The target was peptidase P60, a bacterial protein.

Target sequence: MYRKLLLSLLTLLLAACSSTPEPPPAPRQSSAFDGFYQQWRGVPYRMGGASRAGLDCSAFTQLAYSQVLGFNLPRTTESQASIGKPVDRYRLQHGDLVFFKTGWQQYHVGVYTGAGEFIHASTSKGVIRSRLDNVYWNSRYWQARRVTQ

Starting nanobody sequence: EVQLVESGGGLVKPGGSLRLSCAASGFTFSNYDMAWFRQAPGKEREFVSAILYNGFTDYADSVKGRFTISRDNAKNSLYLQMNSLRAEDTAVYYCAAQNGDTGPTSTVRTPDYWGQGTLVTVSS

In silico complex, binder last:
Amino acid sequence: MYRKLLLSLLTLLLAACSSTPEPPPAPRQSSAFDGFYQQWRGVPYRMGGASRAGLDCSAFTQLAYSQVLGFNLPRTTESQASIGKPVDRYRLQHGDLVFFKTGWQQYHVGVYTGAGEFIHASTSKGVIRSRLDNVYWNSRYWQARRVTQ
Amino acid sequence: EVQLVESGGGLVKPGGSLRLSCAASGFTFSNYDMAWFRQAPGKEREFVSAILYNGFTDYADSVKGRFTISRDNAKNSLYLQMNSLRAEDTAVYYCAAQNGDTGPTSTVRTPDYWGQGTLVTVSS
């Protein structure tokens, strides 16, 4: 006489793909230009402007360098693109100038503030902080310059 | 020797379409910003459209939504698709090239190379 006790405990433990916790975002590194940025953020863009009523991209970098470093940049983006020494994109340091081509013979400039970020006077948004890996800016990246030692 | 050779111009009625081509040789095409300019009789040459070495496009306001610039780096060719043509589009159209890894070096900004042009006439 055979005792057959088949206890089939079918425990479907789906190994949930436990989502690993997303790592916290890297903290923003402080920059020598942060105080200047807080002073000027939101100032509107104006071609040829150089005041709180409005300023253009090269006037913003000119003012930033004058106030933060005591250094006088040339007035135009094109002239700023020719000074200092070239810097590889992957060797950027805070204070480096980052340059973009925004159209046929049209250029834009900002100040690198670390962690893949730069500050600039945007034509659409005024003085803001933006990311180099943003699709718009990444596709328009041209070069970088280190002006001071 | 650098050459830029335009083709595809002709006579078209208002509202019609044309496709221009520019065949390039003598330089590394993929490193260059490319542009179309045009010159109507008695007028200065004016910017129409550009496509930069990295694929970014730029258009004059007068042609936005009607013209489309493109490039084929494998064929060393630049294109301009022109739709909804108007009488004011009548001009000689020029291909232009500028090295994409350099900025301006003088107070006068001229492209590095020009083609000889192709005539587009928009007429009833």

All structures and outcomes here were computed by a prediction model rather than measured, and real binding may differ.

## Mutant 1: position 98

The first mutation, p.Gln98Phe in the binder's CDR3, was predicted to weaken binding greatly. Gln98 had rested against target Trp104 and Gln105, hydrogen bonding to the latter. Phenylalanine cannot make that bond and may have been too bulky, though the mutant could not be placed reliably. The starting design remained the reference, the best so far and the basis for the next mutant.

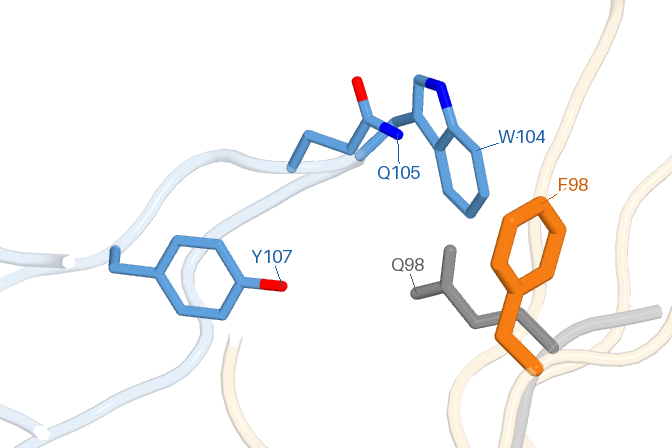
The p.Gln98Phe site near target Trp104, Gln105 and Tyr107, with the old side chain gray, the new one orange and target residues blue. These views use one predicted model apiece and draw its polar contacts as dashes; the text follows the consensus of the predictions, so the two can differ.

## Mutant 2: position 35

In CDR1, p.Ala35Leu sharply weakened predicted binding. The alanine's methyl group had touched target Trp104, and with leucine there was no dependable model of the complex. The small side chain probably left room for the tryptophan ring that leucine took away.

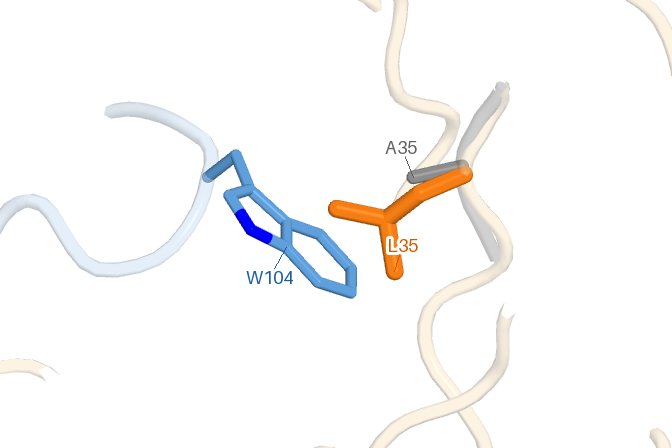
The p.Ala35Leu mutant laid onto the reference pose beside target Trp104.

## Mutant 3: position 109

Binding was predicted to be far weaker with p.Arg109Trp in CDR3. Arg109 had formed a salt bridge with target Glu78 and a hydrogen bond to the backbone of target Gln105. The mutant's placement was uncertain, but a rigid, uncharged ring seemed a poor substitute for a flexible, positive side chain.

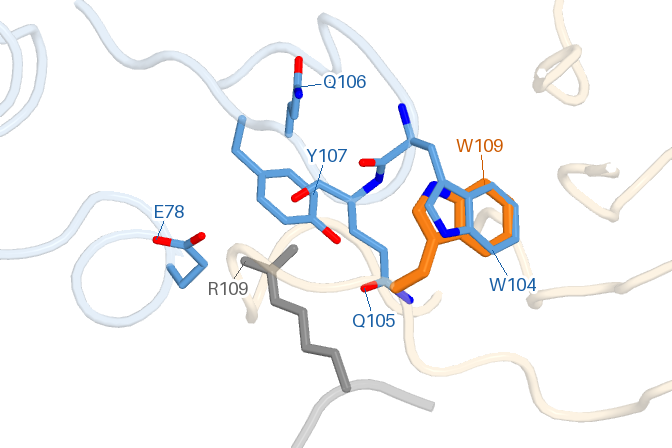
The p.Arg109Trp mutant overlaid on the reference pose, near target Glu78, Gln105 and Tyr107.

## Mutant 4: positions 56 and 111

Together, p.Phe56Asn in CDR2 and p.Pro111Leu in CDR3 were predicted to weaken binding. Phe56 had covered target Thr102, Gly103 and Arg140, while Pro111 had met target Trp104. Losing either the aromatic surface or proline's rigidity could have mattered, but no trustworthy pose emerged and neither mutation was tried alone.

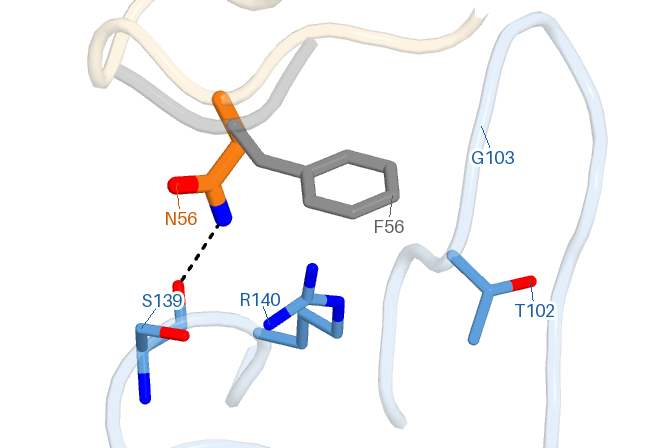
The p.Phe56Asn site with target Thr102, Gly103, Ser139 and Arg140.

## Mutant 5: position 98

With p.Gln98Asn, predicted binding was essentially unchanged, and the reference stayed. The shorter amide still touched target Trp104 but no longer reached target Gln105. Binder Ala96 gained contact with Trp104, while binder Asp58 lost its hydrogen bond to that residue's backbone. The bond to Gln105 thus appeared dispensable, suggesting that phenylalanine's trouble lay in its bulk or lack of polarity.

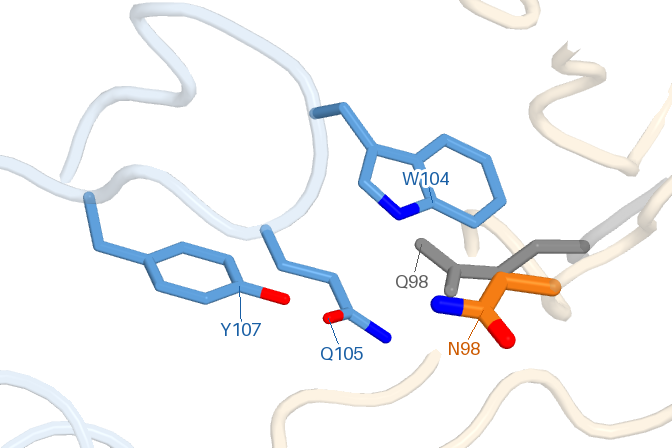
The p.Gln98Asn site with target Trp104, Gln105 and Tyr107.

## Mutant 6: position 98

At the same CDR3 position, p.Gln98Arg was predicted to weaken binding. Glutamine's contacts with target Trp104 and Gln105 gave way to a complex too uncertain to interpret. Arginine can donate hydrogen bonds but is long and charged, so the variants here pointed to a preference for a modestly sized, neutral amide.

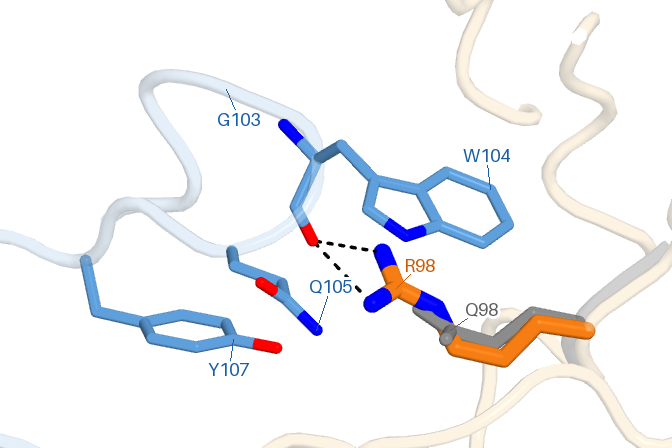
The p.Gln98Arg site with target Gly103, Trp104, Gln105 and Tyr107.

## Mutant 7: position 103

In the binder's CDR3, p.Gly103Val was predicted to strengthen binding, and this mutant became the reference. Glycine had only grazed target Trp142, whereas valine settled against both Trp142 and target Glu78. Binder Tyr53 also gained contact with target Lys101, while binder Pro104 lost touch with Glu78. The compact, branched side chain plausibly filled space that glycine had left empty.

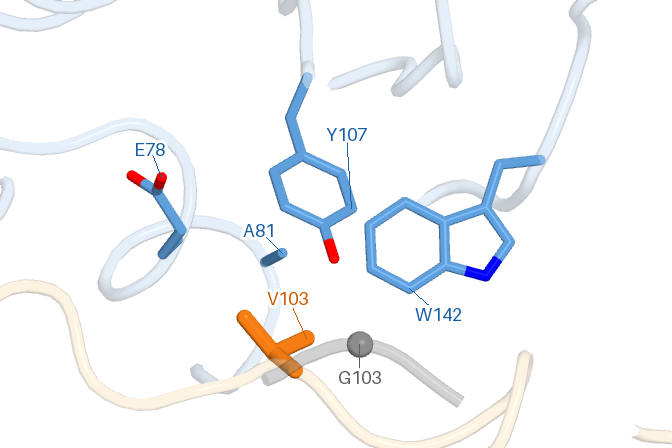
The p.Gly103Val site with target Glu78, Ala81, Tyr107 and Trp142.

## Mutant 8: position 100

Adding p.Gly100Ala in CDR3 strengthened predicted binding, and it was carried forward with Val103. Both residues used their backbone to hydrogen bond with target Lys101 and Trp142, so the direct contacts did not explain the gain. Alanine may have steadied the loop by restricting its backbone. Elsewhere, binder Tyr53 came to rest against Trp142.

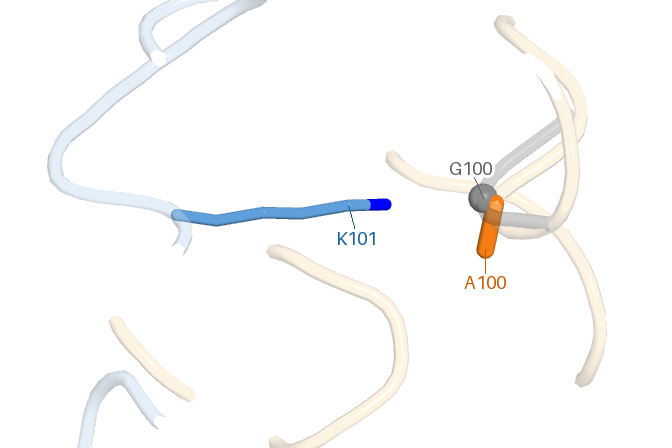
The p.Gly100Ala site beside target Lys101.

## Mutant 9: position 101

The CDR3 mutation p.Asp101Leu was predicted to weaken binding and was not kept. Aspartate had just brushed target Trp142, and leucine made no lasting contact. The cost may have been indirect: binder Tyr53 lost Trp142, and binder Ala96 lost target Trp104. Binder Val103 also traded target Glu78 for target Ala81 and Ser82, while binder Pro104 regained Glu78.

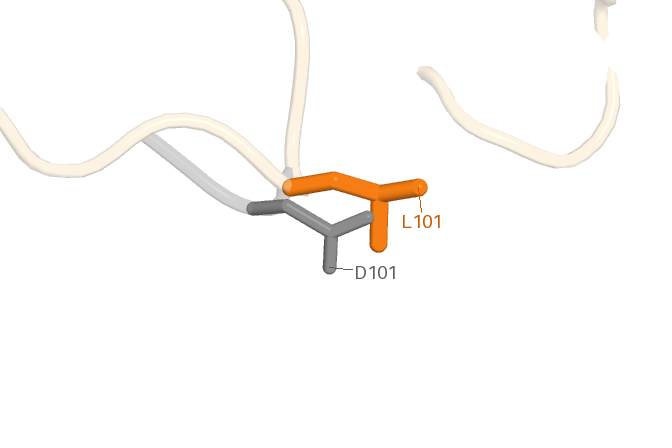
The p.Asp101Leu site, with no target residue close enough to draw.

## Mutant 10: position 53

In CDR2, p.Tyr53Ile caused a large drop in predicted binding. Tyrosine had lain against target Lys101 and Trp142, but isoleucine held no consistent contact, and binder Asp58 lost touch with target Gly103. A broad aromatic ring probably reached the lysine's carbon chain and the tryptophan in a way that a shorter, branched side chain could not.

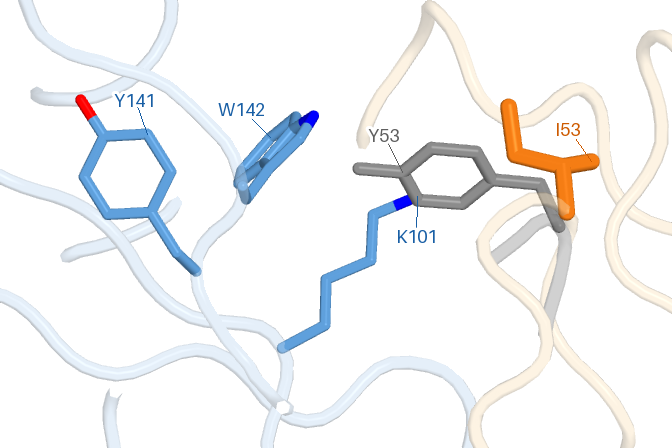
The p.Tyr53Ile site with target Lys101, Tyr141 and Trp142.

## Mutant 11: positions 52 and 104

Combining p.Leu52Arg in CDR2 with p.Pro104Leu in CDR3 was predicted to weaken binding severely. In the reference, Leu52 had touched target Lys101 and Pro104 had touched target Tyr107; the mutant found no convincing position. Arginine might have been repelled by the lysine, or losing proline might have reshaped the loop, but the effects could not be separated.

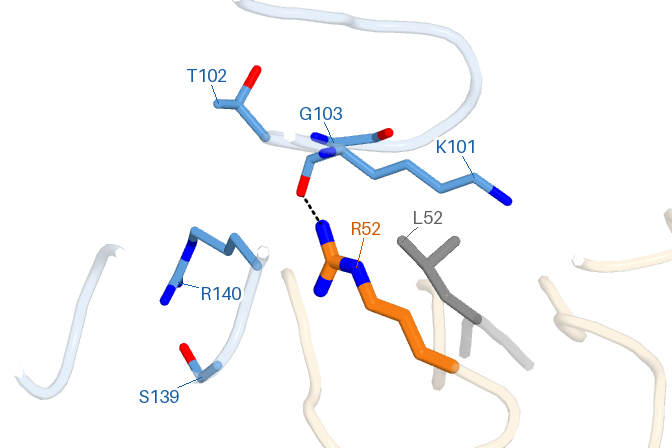
The p.Leu52Arg site with target Lys101, Thr102, Gly103, Ser139 and Arg140.

## Mutant 12: positions 54 and 109

A mutant carrying p.Asn54Asp in CDR2 and p.Arg109Tyr in CDR3 had weaker predicted binding. Position 54 exchanged a hydrogen bond to the backbone of target Ser139 for a salt bridge with target Arg140. Tyr109 touched and hydrogen bonded to target Glu78, but lacked arginine's salt bridge there and its bonds to target Gln105.

Target Lys101 also lost its salt bridge with binder Asp33 and its contacts with binder Leu52 and Tyr53. The new interactions apparently failed to compensate, though neither mutation could be blamed alone.

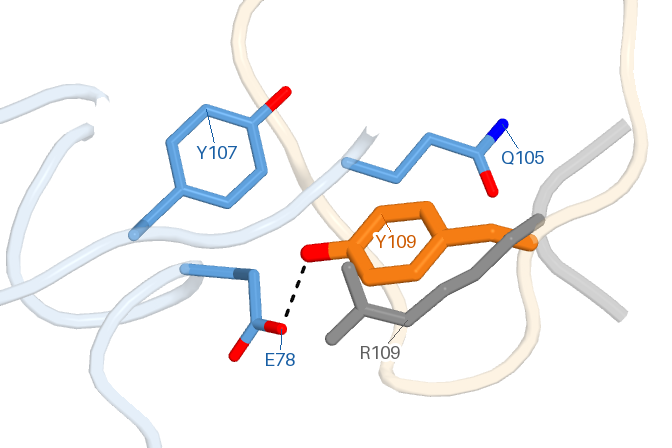
The p.Arg109Tyr site with target Glu78, Gln105 and Tyr107.

## Mutant 13: position 103

On its own, p.Val103Tyr in CDR3 was predicted to weaken binding greatly. Valine had nestled among target Glu78, Tyr107 and Trp142, whereas the tyrosine mutant could not be positioned with confidence. Since glycine had also fared worse than valine, the site seemed to favor an intermediate size.

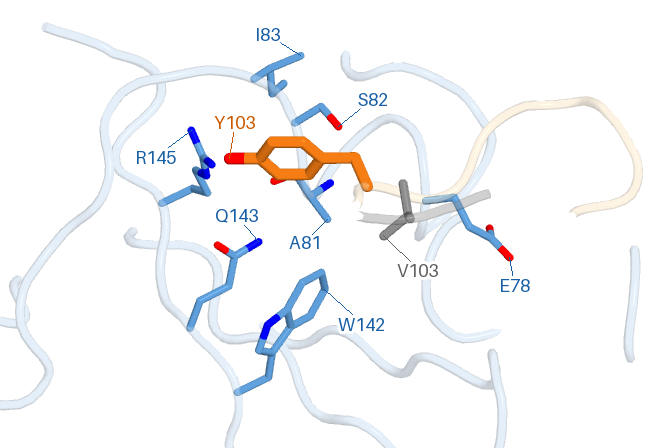
The p.Val103Tyr mutant laid onto the reference pose, near target Glu78, Ala81, Ser82 and Trp142.

## Mutant 14: positions 103 and 110

Pairing p.Val103Tyr with p.Thr110Ser, both in CDR3, left predicted binding far weaker than the reference. Tyr103 kept valine's contacts with target Tyr107 and Trp142 but lost target Glu78. Binder Ala96 and Pro104 parted from target Trp104 and Tyr107, respectively, although binder Asp58 regained its bond to the Trp104 backbone. Serine, like threonine, only skimmed target Gln105. Given the previous mutant, tyrosine was the likely cause.

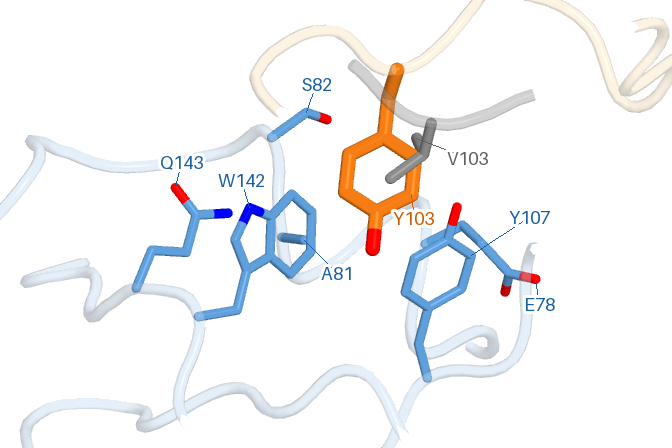
The p.Val103Tyr site with target Glu78, Ala81, Tyr107 and Trp142.

## Mutant 15: positions 53 and 101

Together, p.Tyr53Trp in CDR2 and p.Asp101Tyr in CDR3 were predicted to strengthen binding, and both entered the reference. Trp53 kept tyrosine's contacts with target Lys101 and Trp142, perhaps covering them more fully with its larger ring system. Binder Tyr101 made no persistent target contact, where aspartate had grazed Trp142. The contacts did not clearly explain the gain, and neither mutation could be credited alone.

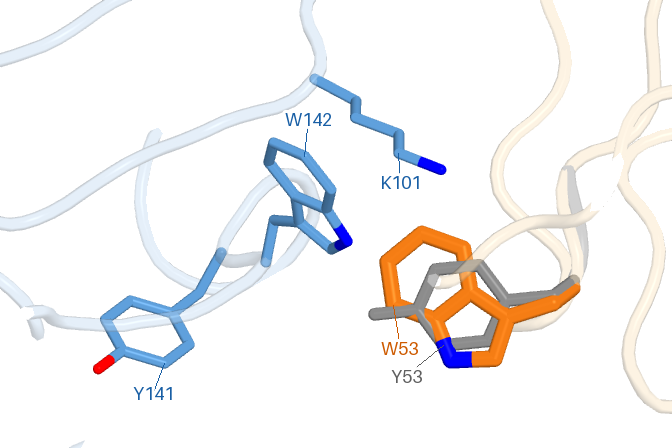
The p.Tyr53Trp site with target Lys101, Tyr141 and Trp142.

## The resulting design

Mutant 15 was the best overall, carrying p.Tyr53Trp, p.Gly100Ala, p.Asp101Tyr and p.Gly103Val. It was predicted to bind far more strongly than the starting design, with moderate confidence in the modelled interface.

Final sequence: EVQLVESGGGLVKPGGSLRLSCAASGFTFSNYDMAWFRQAPGKEREFVSAILWNGFTDYADSVKGRFTISRDNAKNSLYLQMNSLRAEDTAVYYCAAQNAYTVPTSTVRTPDYWGQGTLVTVSS

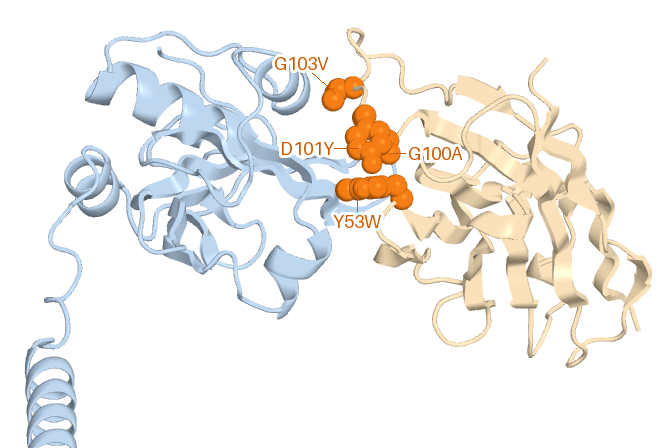
The whole final complex, with the target pale blue, the binder pale orange and side chains that differ from the start as orange spheres.

## What the predictions favored

The interface centered on Trp104, in a target loop, surrounded by binder Asp33, Ala35, Phe37, Phe47, Ala50, Ala96, Gln98 and Pro111. The predictions favored leaving it room, with a small alanine at binder position 35 and glutamine or asparagine at 98.

Target Lys101 and Trp142, both on strands, were best served by an aromatic ring at binder position 53 and by alanine at 100, whose backbone bonded to both. Compact, hydrophobic valine suited binder position 103, among target Glu78, Tyr107 and Trp142. The best design also retained salt bridges from binder Arg109 to target Glu78 and from binder Asp33 to target Lys101, although Asp33 was never varied.

On the binder, the predictions argued against leucine at 35 or 101, isoleucine at 53, phenylalanine or arginine at 98, tyrosine at 103 and tryptophan at 109. Binder Leu52, Asn54, Phe56, Pro104 and Pro111 were changed only in double mutants with weaker predicted binding, so keeping them was the cautious choice.